Client: Which residue stands out at this site?

Consultant: A lysine on a strand of the target, a helix-turn-helix transcriptional regulator from an Acidobacteriota bacterium. It meets a pair of aspartates on the antibody Fv binder. All structures and binding effects here are model predictions, not laboratory measurements.

Client: The target sequence is: MKHIQDYYAALLGEFEQVVLLSLLRLGNGTFGAAIRRDIQERIGRELPVSVVYVTLTRMEKKGFVKSYVGEPTKKRGGRRRRHYLIDTPGEHALGRSYRALRRMSEGLEDRLALL

The starting binder is: VH: DVQLQESGPSLVKPSQTLSLTCSVTGDSITNGVWSWIRKFPGNRLEYMGYVMDDGSAGYNPSLKSRISITRDTSKNQYYLDLNSVTTEDTATYYCANSRLEYWGQGTLVTVSA VL: DIVLTQSPATLSVTPGNSVSLSCRASQSVGPDLHWYQQKSHESPRLLIKFANQLESGIPSRFSGSGSGTDFTLSINSVETEDFGMYFCQQDLKFPHTFGGGTKLEIK

Here is the predicted structure of the unmutated complex.
Amino acid sequence: MKHIQDYYAALLGEFEQVVLLSLLRLGNGTFGAAIRRDIQERIGRELPVSVVYVTLTRMEKKGFVKSYVGEPTKKRGGRRRRHYLIDTPGEHALGRSYRALRRMSEGLEDRLALL
Amino acid sequence: DVQLQESGPSLVKPSQTLSLTCSVTGDSITNGVWSWIRKFPGNRLEYMGYVMDDGSAGYNPSLKSRISITRDTSKNQYYLDLNSVTTEDTATYYCANSRLEYWGQGTLVTVSA
Amino acid sequence: DIVLTQSPATLSVTPGNSVSLSCRASQSVGPDLHWYQQKSHESPRLLIKFANQLESGIPSRFSGSGSGTDFTLSINSVETEDFGMYFCQQDLKFPHTFGGGTKLEIK
């Protein structure tokens, strides 16, 4: 007998999905400021810097995201940046959550477009 | 100090199911993603698949119809089942976390009539 | 599947000398290339992650370089404990794949 939390734990939270989608769009090895900017531009919502980093850290512990310290650049005065990538389990989880929402939306597309 | 240890039979007959257990200590298997890898004679390594904390799994397409990876969180163990084995499945089998940082000792499984 | 080709297949070296091992990917893996050592009767051991980041506890004589499709593992002043197999591994795209390995042996 499955606990109800087990069912809900199988789906990503809404902001987790948004961050993972941004990682897919931006490609290999991006940093938190770029992710934040992408999300703000696309959904028109201002985000605290800390929310993006907290979410990335949590997803890294879950195995959905991986990170590494990038090479220094002249633009940043030689400072290294932490770069983030979606990991295979994150892609798996994102696909599942995306398909679940899409299936629940079947037949409602016209109504949703008017909201 | 995460430790992984494989257990199961060392000899399996062709057409049978190869079943292995990975016992994990030092961390809960609900804290991440766990995988199986095998090494064939001749030093070829193959990533077989993984199981996530919610029990869902991803499989190498080369094994998709034959492989199952499951887990039991109450025992802190996860499992490999490989169906319909042939002599080509003779290999050393390893369990590891998904990022391949921690590996079990490996167990040699021979498939022979 | 992304194919990783390691060369040479076998490398004979006198302790104290330095060596470089090559890994070439059939398509770009960005920085997502990792190096493992496996000695006889042991499990693989992570040496280098993300092409050039030394894993904790690994001697500084090991280093990695490259990105995209061409990667190199370097060992400065090889010690007798370094002999064994070396594998590269990519986990950018599933299924994750390994190179065929380079055997490092005493000359």
């Amino acid at each position: 007998m499955k606990h109800i939390q087990d069912y809900y734990a199988a789906l990503l939270g809404e902001f987790e999905q948004v961050v993972l989608l941004s990682l897919l769009r931006l490609g290999n090895g991006t940093f938190g400021a770029a992710i934040r900017r992408d999300i703000q531009e696309r959904i028109g919502r201002e985000l605290p810097v800390s929310v993006v980093y907290v979410t990335l850290t949590r997803m890294e512990k879950k195995g959905f995201v991986k990170s590494y310290v990038g090479e220094p650049t002249k633009k940043r005065g030689g400072r290294r940046r932490r770069h983030y990538l979606i990991d295979t389990p994150g892609e798996h989880a994102l696909g599942r959550s995306y398909r679940a929402l899409r299936r629940m939306s079947e037949g409602l597309e016209d109504r949703l477009a008017l909201l | 100090d995460v430790q992984l240890q494989e257990s199961g039979p060392s000899l399996v007959k062709p057409s049978q199911t190869l079943s292995l257990t990975c016992s994990v200590t030092g961390d809960s298997i609900t804290n991440g993603v766990w995988s199986w890898i095998r090494k064939f004679p001749g030093n070829r390594l193959e990533y077989m698949g993984y199981v996530m904390d919610d029990g869902s799994a991803g499989y190498n397409p080369s094994l998709k119809s034959r492989i199952s990876i499951t887990r039991d969180t109450s025992k802190n163990q996860y499992y490999l089942d490989l169906n319909s084995v042939t002599t080509e499945d003779t290999a050393t089998y390893y369990c590891a976390n998904s990022r391949l940082e921690y590996w079990g000792q490996g167990t040699l499984v021979t498939v022979s009539a | 599947d992304i194919v990783l080709t390691q060369s040479p297949a076998t490398l004979s070296v006198t302790p104290g000398n330095s060596v470089s091992l090559s890994c070439r990917a059939s398509q770009s893996v960005g920085p997502d290339l990792h190096w493992y050592q496996q000695k006889s009767h042991e499990s693989p051991r992570l040496l280098i992650k993300f092409a050039n980041q030394l894993e904790s506890g690994i001697p500084s004589r090991f280093s990695g370089s490259g990105s995209g499709t061409d990667f190199t593992l370097s060992i400065n002043s090889v010690e007798t404990e370094d002999f064994g197999m070396y594998f590269c591994q990519q986990d950018l795209k599933f299924p994750h794949t390994f190179g065929g390995g380079t055997k490092l042996e005493i000359k």

Consultant: Numbering is sequential along each chain. Binder residues are marked heavy or light; unmarked ones, like that lysine, Lys66, are the target's. Each design is compared with the incumbent, the best so far.

Client: With heavy p.Gly32Gln and light p.Asn52Arg, is the complex more or less stable?

Consultant: More stable, by prediction, so this becomes the incumbent. The contacts don't explain it. Heavy Gln32, in CDR-H1, loses glycine's faint touch on Lys62, and light Arg52, in CDR-L2, only grazes Glu71, where asparagine hydrogen-bonded. Charge attraction might help, but neither change is isolated.

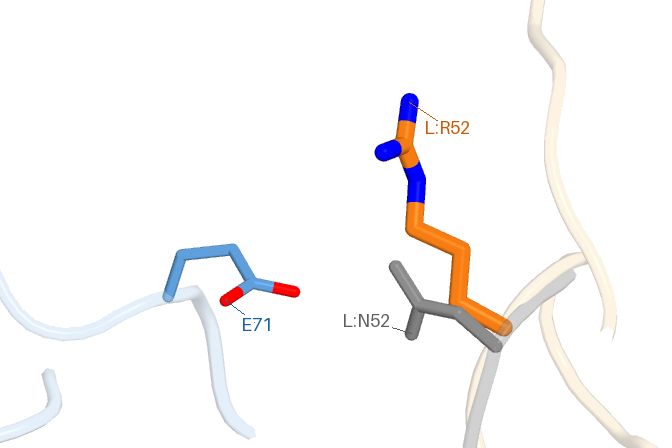
Light p.Asn52Arg near Glu71, with the old side chain gray, the new one orange and target residues blue. In every panel, a dashed line is a polar contact in that particular model; the text follows the consensus of the predictions, so the two can differ.

Client: Assess whether heavy p.Met52Leu with light p.His96Lys damages binding.

Consultant: It doesn't; predicted binding improves, and both carry forward. In CDR-H2, heavy Leu52 keeps Pro89 and His92 while trading Phe64 for Ala93. Heavy Val33 gains Phe64 and a backbone hydrogen bond with Lys62, and heavy Tyr50 gains Pro89. That closer fit may outweigh the losses: light position 96 no longer hydrogen-bonds to Thr88, and heavy Arg99 loses its Asp87 salt bridge.

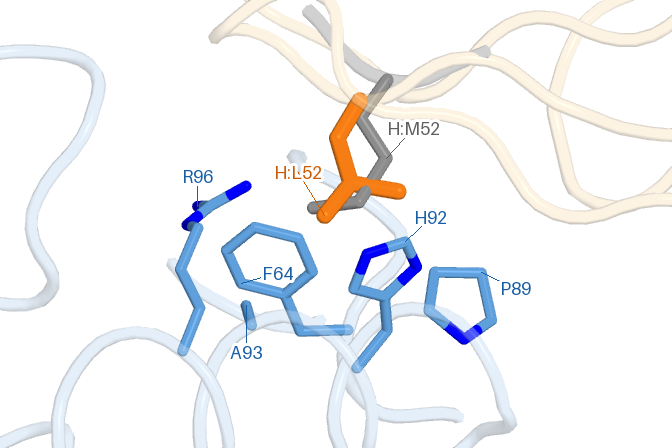
Heavy p.Met52Leu with Phe64, Pro89, His92 and Ala93.

Client: Were the binder to carry light p.Arg52Lys and light p.Asp91Tyr, how would it fare?

Consultant: Worse than the incumbent, the model suggests. Light Arg52 now forms a salt bridge with Glu71, which lysine preserves. In CDR-L3, light Tyr91 hydrogen-bonds to Asp87, removing a like-charge pairing, but forfeits aspartate's salt bridge with Lys66, the likelier cost.

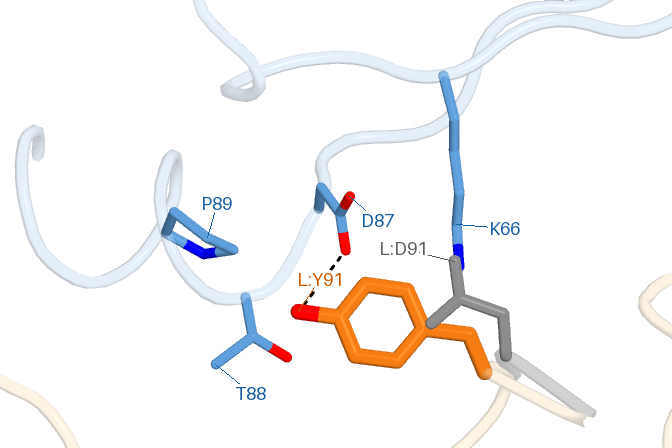
Light p.Asp91Tyr with Lys66 and Asp87.

Client: Are heavy p.Ser56Gly and light p.Pro31Thr likely to hurt the interaction?

Consultant: No, it is predicted to stay about the same, and the incumbent remains. Heavy Ser56's hydrogen bonds to His92 and Arg96 go, and light position 31 loosens against Tyr68. These contacts appear dispensable.

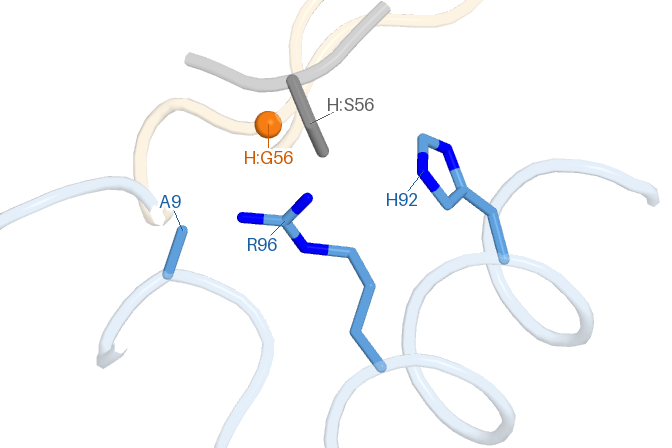
Heavy p.Ser56Gly with His92 and Arg96.

Client: Do heavy p.Leu52Val and light p.Phe50Val make the complex more or less stable?

Consultant: Far less stable by prediction, with no reliable placement of the binder. Heavy Leu52 covers Pro89, His92 and Ala93; light Phe50 lies along Lys66, Ser67 and Tyr68. Valine may be too short at either position or both.

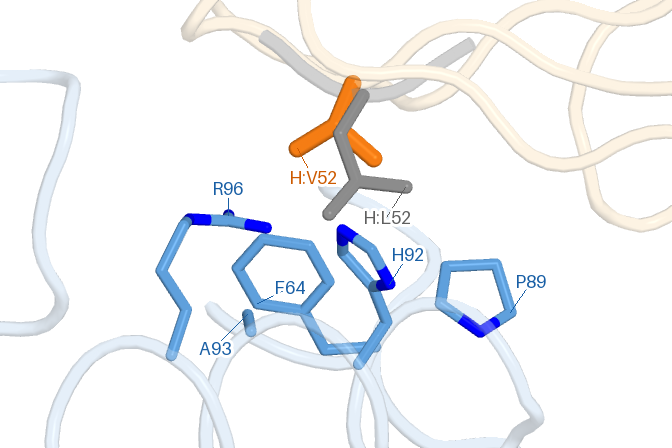
Heavy p.Leu52Val with Pro89, His92 and Ala93.

Client: Assess whether heavy p.Ser98Met with heavy p.Arg99Lys damages binding.

Consultant: It does; modelled binding suffers. In CDR-H3, heavy Met98 settles against Pro89, but heavy Lys99 loses arginine's packing and hydrogen bond to the Glu60 backbone. That loss, or crowding from methionine, could be responsible. A new salt bridge from heavy Arg71 to Asp6 doesn't compensate.

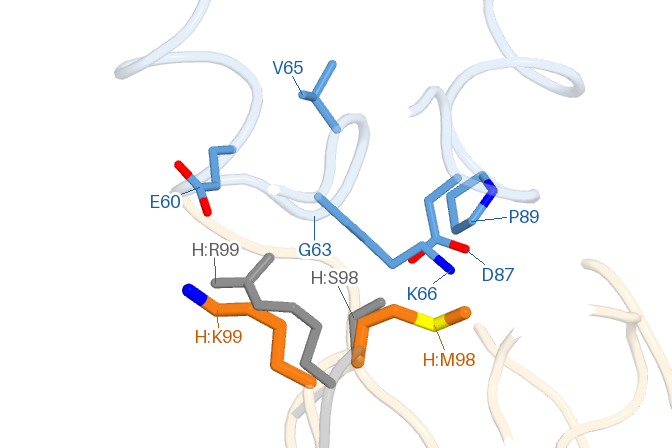
Heavy p.Ser98Met and p.Arg99Lys with Glu60, Asp87 and Pro89.

Client: How would heavy p.Gly58Leu with light p.Phe94Tyr fare?

Consultant: Level with the incumbent, by prediction, so neither is kept. Heavy Leu58 only skims Thr88 and His92, and light Tyr94 rests on Thr88 as phenylalanine does.

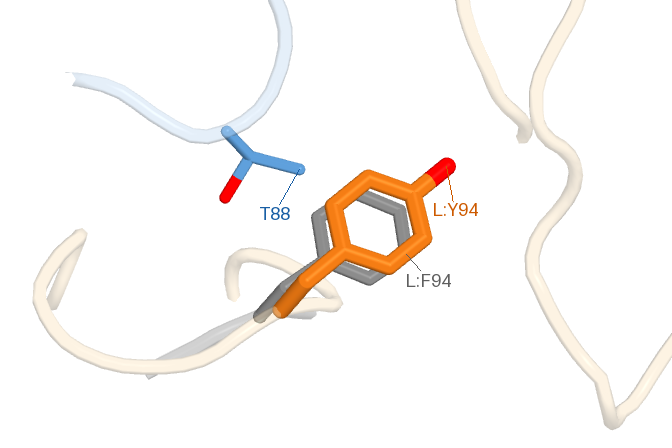
Light p.Phe94Tyr with Thr88.

Client: Is heavy p.Asp53Ser likely to hurt?

Consultant: No, it is predicted to help, and becomes the incumbent. It sacrifices a salt bridge with Lys62, and serine only brushes Leu11. However, heavy Leu52 gains Leu11, heavy Asp54 moves from Ala10 to Leu11, and heavy Ser56 leans on Arg96. A small, neutral residue apparently lets CDR-H2 settle against this nonpolar spot.

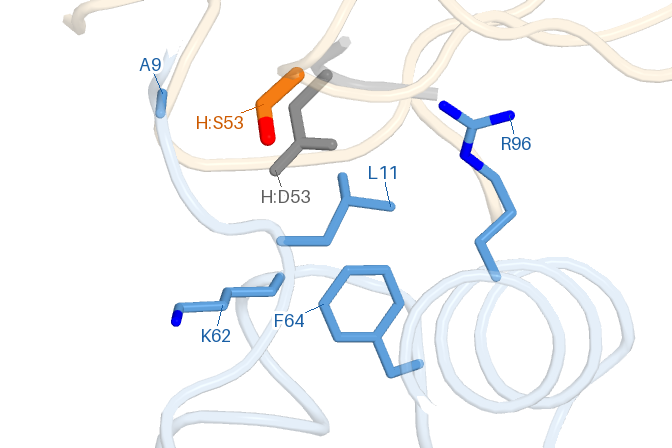
Heavy p.Asp53Ser with Leu11 and Lys62.

Client: With heavy p.Asn31Asp and heavy p.Gln32Asp, is the complex more or less stable?

Consultant: Much less stable, the model says. Although Lys61 and Lys62 are nearby, neither aspartate forms a salt bridge. Heavy Gln32's packing against Lys62, present in the incumbent, disappears. So do heavy Val33's Lys62 bond and Phe64 contact, and light Gln53's bond to the Val69 backbone, suggesting the binder shifts.

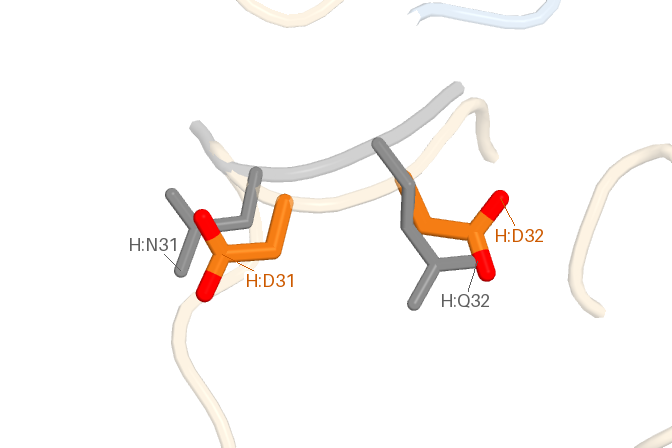
Heavy p.Asn31Asp and p.Gln32Asp, with the old binder laid onto the new pose and no target residue close enough to draw.

Client: Assess whether heavy p.Asp54Glu with light p.Asp91Lys damages binding.

Consultant: It does; predicted binding weakens. Heavy Glu54 keeps the Arg96 salt bridge, but it and heavy Leu52 leave Leu11. Light Lys91 keeps the backbone hydrogen bond to Lys66 but cannot form the salt bridge. Either loss could matter.

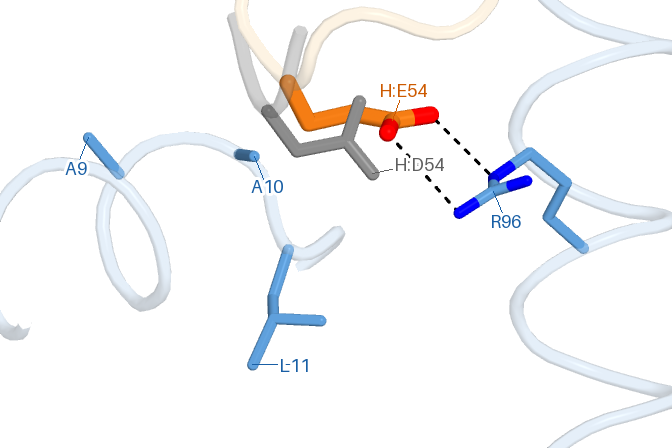
Heavy p.Asp54Glu with Ala10, Leu11 and Arg96.

Client: Were the binder to carry heavy p.Ser98Arg and light p.Phe94Leu, how would it fare?

Consultant: Far worse, by prediction, with no trustworthy docking. Heavy Ser98 sits near Gly63, Asp87 and Pro89, where arginine may not fit, and light Leu94 removes the ring lying on Thr88. The effects can't be separated.

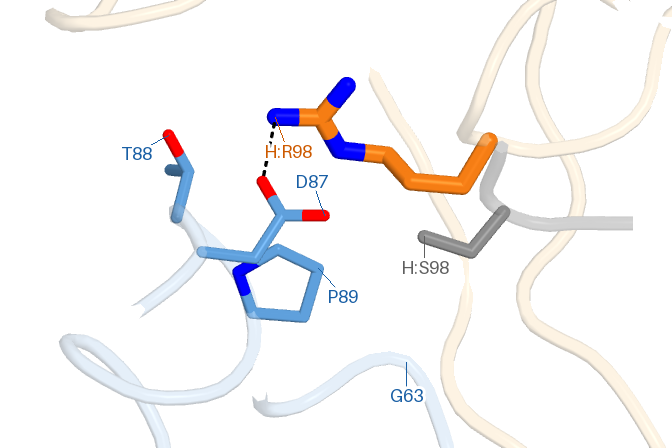
Heavy p.Ser98Arg with Gly63, Asp87 and Pro89.

Client: Is light p.Leu92Asn likely to hurt?

Consultant: No, the computed interaction is about the same, and the incumbent stays. Leucine hardly reaches Lys66 and asparagine makes no lasting contact, so little is at stake.

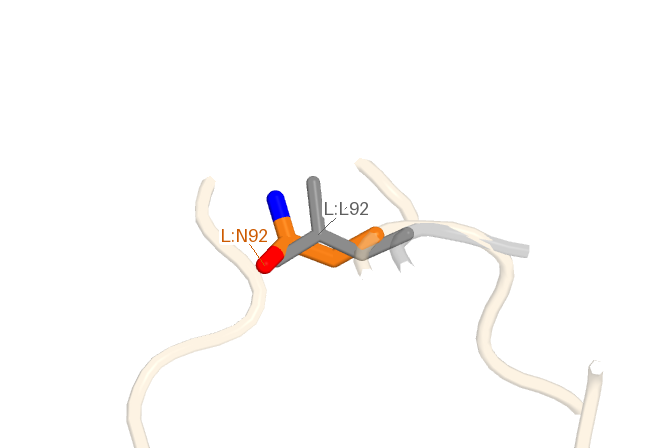
Light p.Leu92Asn, with no target residue close enough to draw.

Client: Do heavy p.Arg99Asn and light p.Asp32Pro make the complex more or less stable?

Consultant: About equally stable in the model, so neither is adopted. Heavy Asn99 preserves the hydrogen bond to the Glu60 backbone, which evidently needs no positive charge. Light Pro32 drops a salt bridge with Lys66, but light Asp91 keeps its own and packs closer, perhaps compensating.

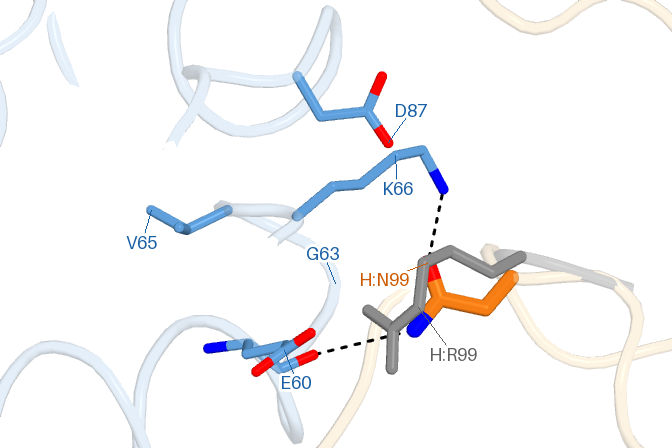
Heavy p.Arg99Asn with Glu60 and Val65.

Client: Assess whether light p.Lys96Tyr damages binding.

Consultant: It doesn't; predicted binding holds, and the incumbent stands. Lysine only grazes Asp87, whereas tyrosine hydrogen-bonds to it and meets Thr88. Heavy Gln32 loses Lys62, possibly offsetting those gains.

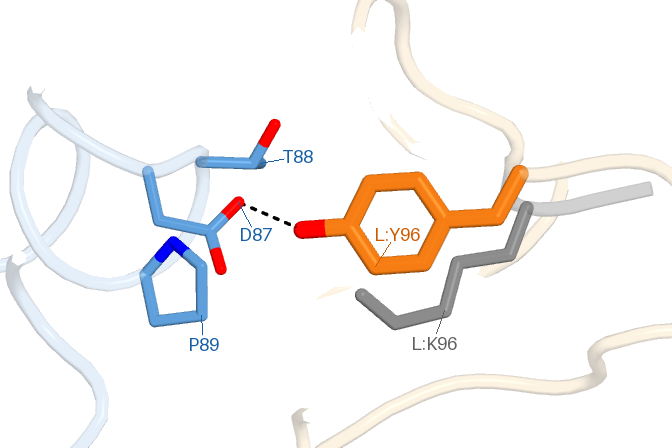
Light p.Lys96Tyr with Asp87 and Thr88.

Client: How would heavy p.Tyr50Gln with heavy p.Ser53Lys fare?

Consultant: Far worse by prediction, and the model cannot place it convincingly. Heavy Tyr50 spans Thr88, Pro89 and His92 and hydrogen-bonds to the histidine; glutamine lacks that broad ring. Heavy Lys53 also brings bulk and charge near Leu11. Either could be responsible.

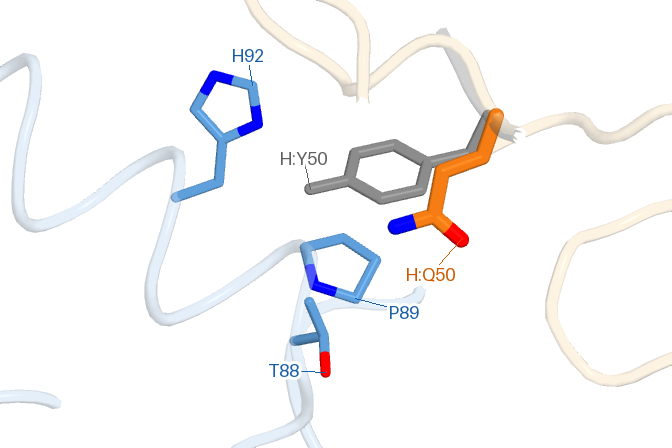
Heavy p.Tyr50Gln, laid onto the earlier design's pose, with Thr88, Pro89 and His92.

Client: Are light p.Asp32Arg and light p.Phe50Leu likely to hurt?

Consultant: Yes, they are predicted to. Light Arg32 bonds to the Ser67 backbone but replaces a salt bridge with like charge beside Lys66. Light Leu50 retains only Tyr68, and light Gln53 loses Val69. Since the design with light Pro32 tolerates losing that bridge, repulsion or the missing ring seems the likelier cause.

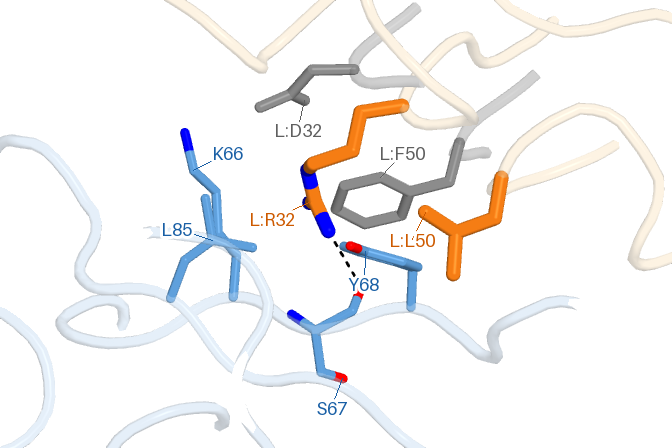
Light p.Phe50Leu and p.Asp32Arg with Lys66, Ser67 and Tyr68.

Client: With heavy p.Ser56Gly and heavy p.Ser98Ala, is the complex more or less stable?

Consultant: About equally stable, by prediction, leaving the incumbent in place. Heavy Gly56 eases off Arg96, again without apparent cost. Heavy Ala98 just brushes Gly63, suggesting that smallness matters more there than serine's hydroxyl.

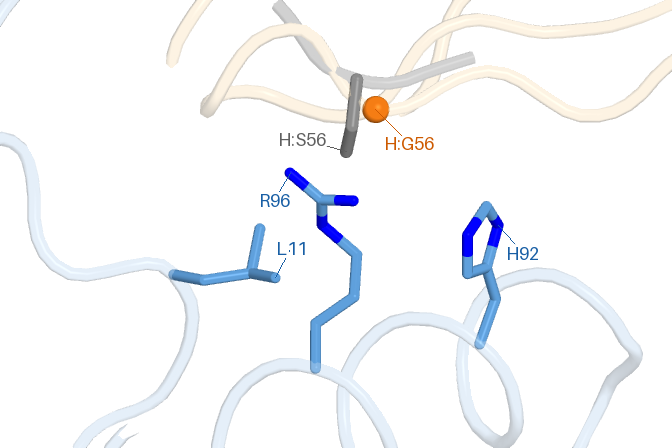
Heavy p.Ser56Gly with His92 and Arg96.

Client: Assess whether heavy p.Ser53Ile with light p.Asp91Tyr damages binding.

Consultant: It does; predicted binding suffers badly. Heavy Ile53 only skims Ala9, Ala10 and Leu11, so its bulk buys no firm packing. Light Tyr91 again loses the Lys66 salt bridge, and heavy Arg99 stops resting against Glu60. The steeper fall than in the earlier light Tyr91 design may implicate isoleucine too.

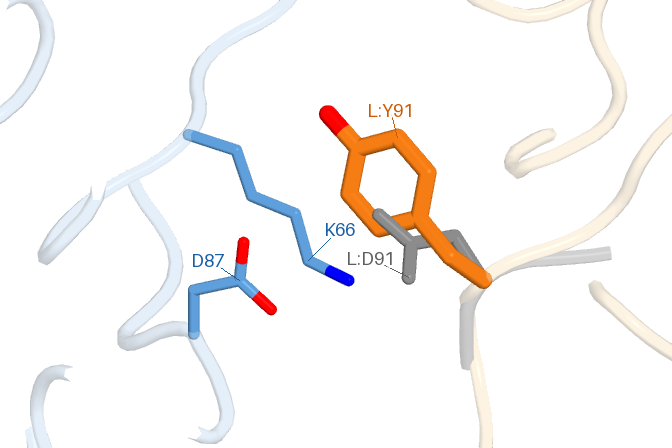
Light p.Asp91Tyr with Lys66 and Asp87.

Client: Which design is best overall?

Consultant: The one carrying heavy p.Gly32Gln, p.Met52Leu and p.Asp53Ser with light p.Asn52Arg and p.His96Lys. It is predicted to bind far better than the start, with moderate confidence in the interface.

Its sequence is: VH: DVQLQESGPSLVKPSQTLSLTCSVTGDSITNQVWSWIRKFPGNRLEYMGYVLSDGSAGYNPSLKSRISITRDTSKNQYYLDLNSVTTEDTATYYCANSRLEYWGQGTLVTVSA VL: DIVLTQSPATLSVTPGNSVSLSCRASQSVGPDLHWYQQKSHESPRLLIKFARQLESGIPSRFSGSGSGTDFTLSINSVETEDFGMYFCQQDLKFPKTFGGGTKLEIK

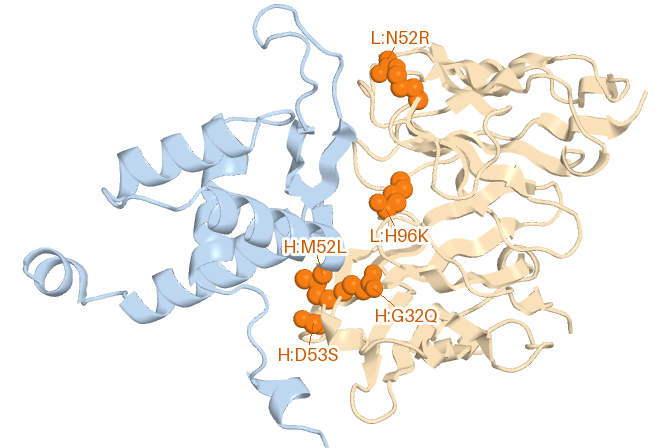
The final complex, target pale blue and binder pale orange, with side chains that differ from the start as orange spheres.

Client: What does this target want from a binder?

Consultant: The predictions favor broad packing anchored by a few polar contacts, though paired changes leave most individual roles inferred. Around Thr88, Pro89 and His92, they favor aromatics at heavy 50 and light 94, and leucine at heavy 52, which also reaches Leu11. Along the Lys66 to Tyr68 strand, they favor phenylalanine at light 50 and aspartate at light 91.

Heavy 53 does best with small, neutral serine, beside an acid at heavy 54 facing Arg96. Heavy 98 suits a small residue, and heavy 99 one that hydrogen-bonds to the Glu60 backbone. Heavy Gln32 and Val33 hold Lys62, while heavy 56 and light 92 look tolerant.

The predictions argue against shrinking the main packing residues, enlarging heavy 53 or 98, placing aspartates at heavy 31 and 32 together, or putting positive charge at light 32 or 91, beside Lys66.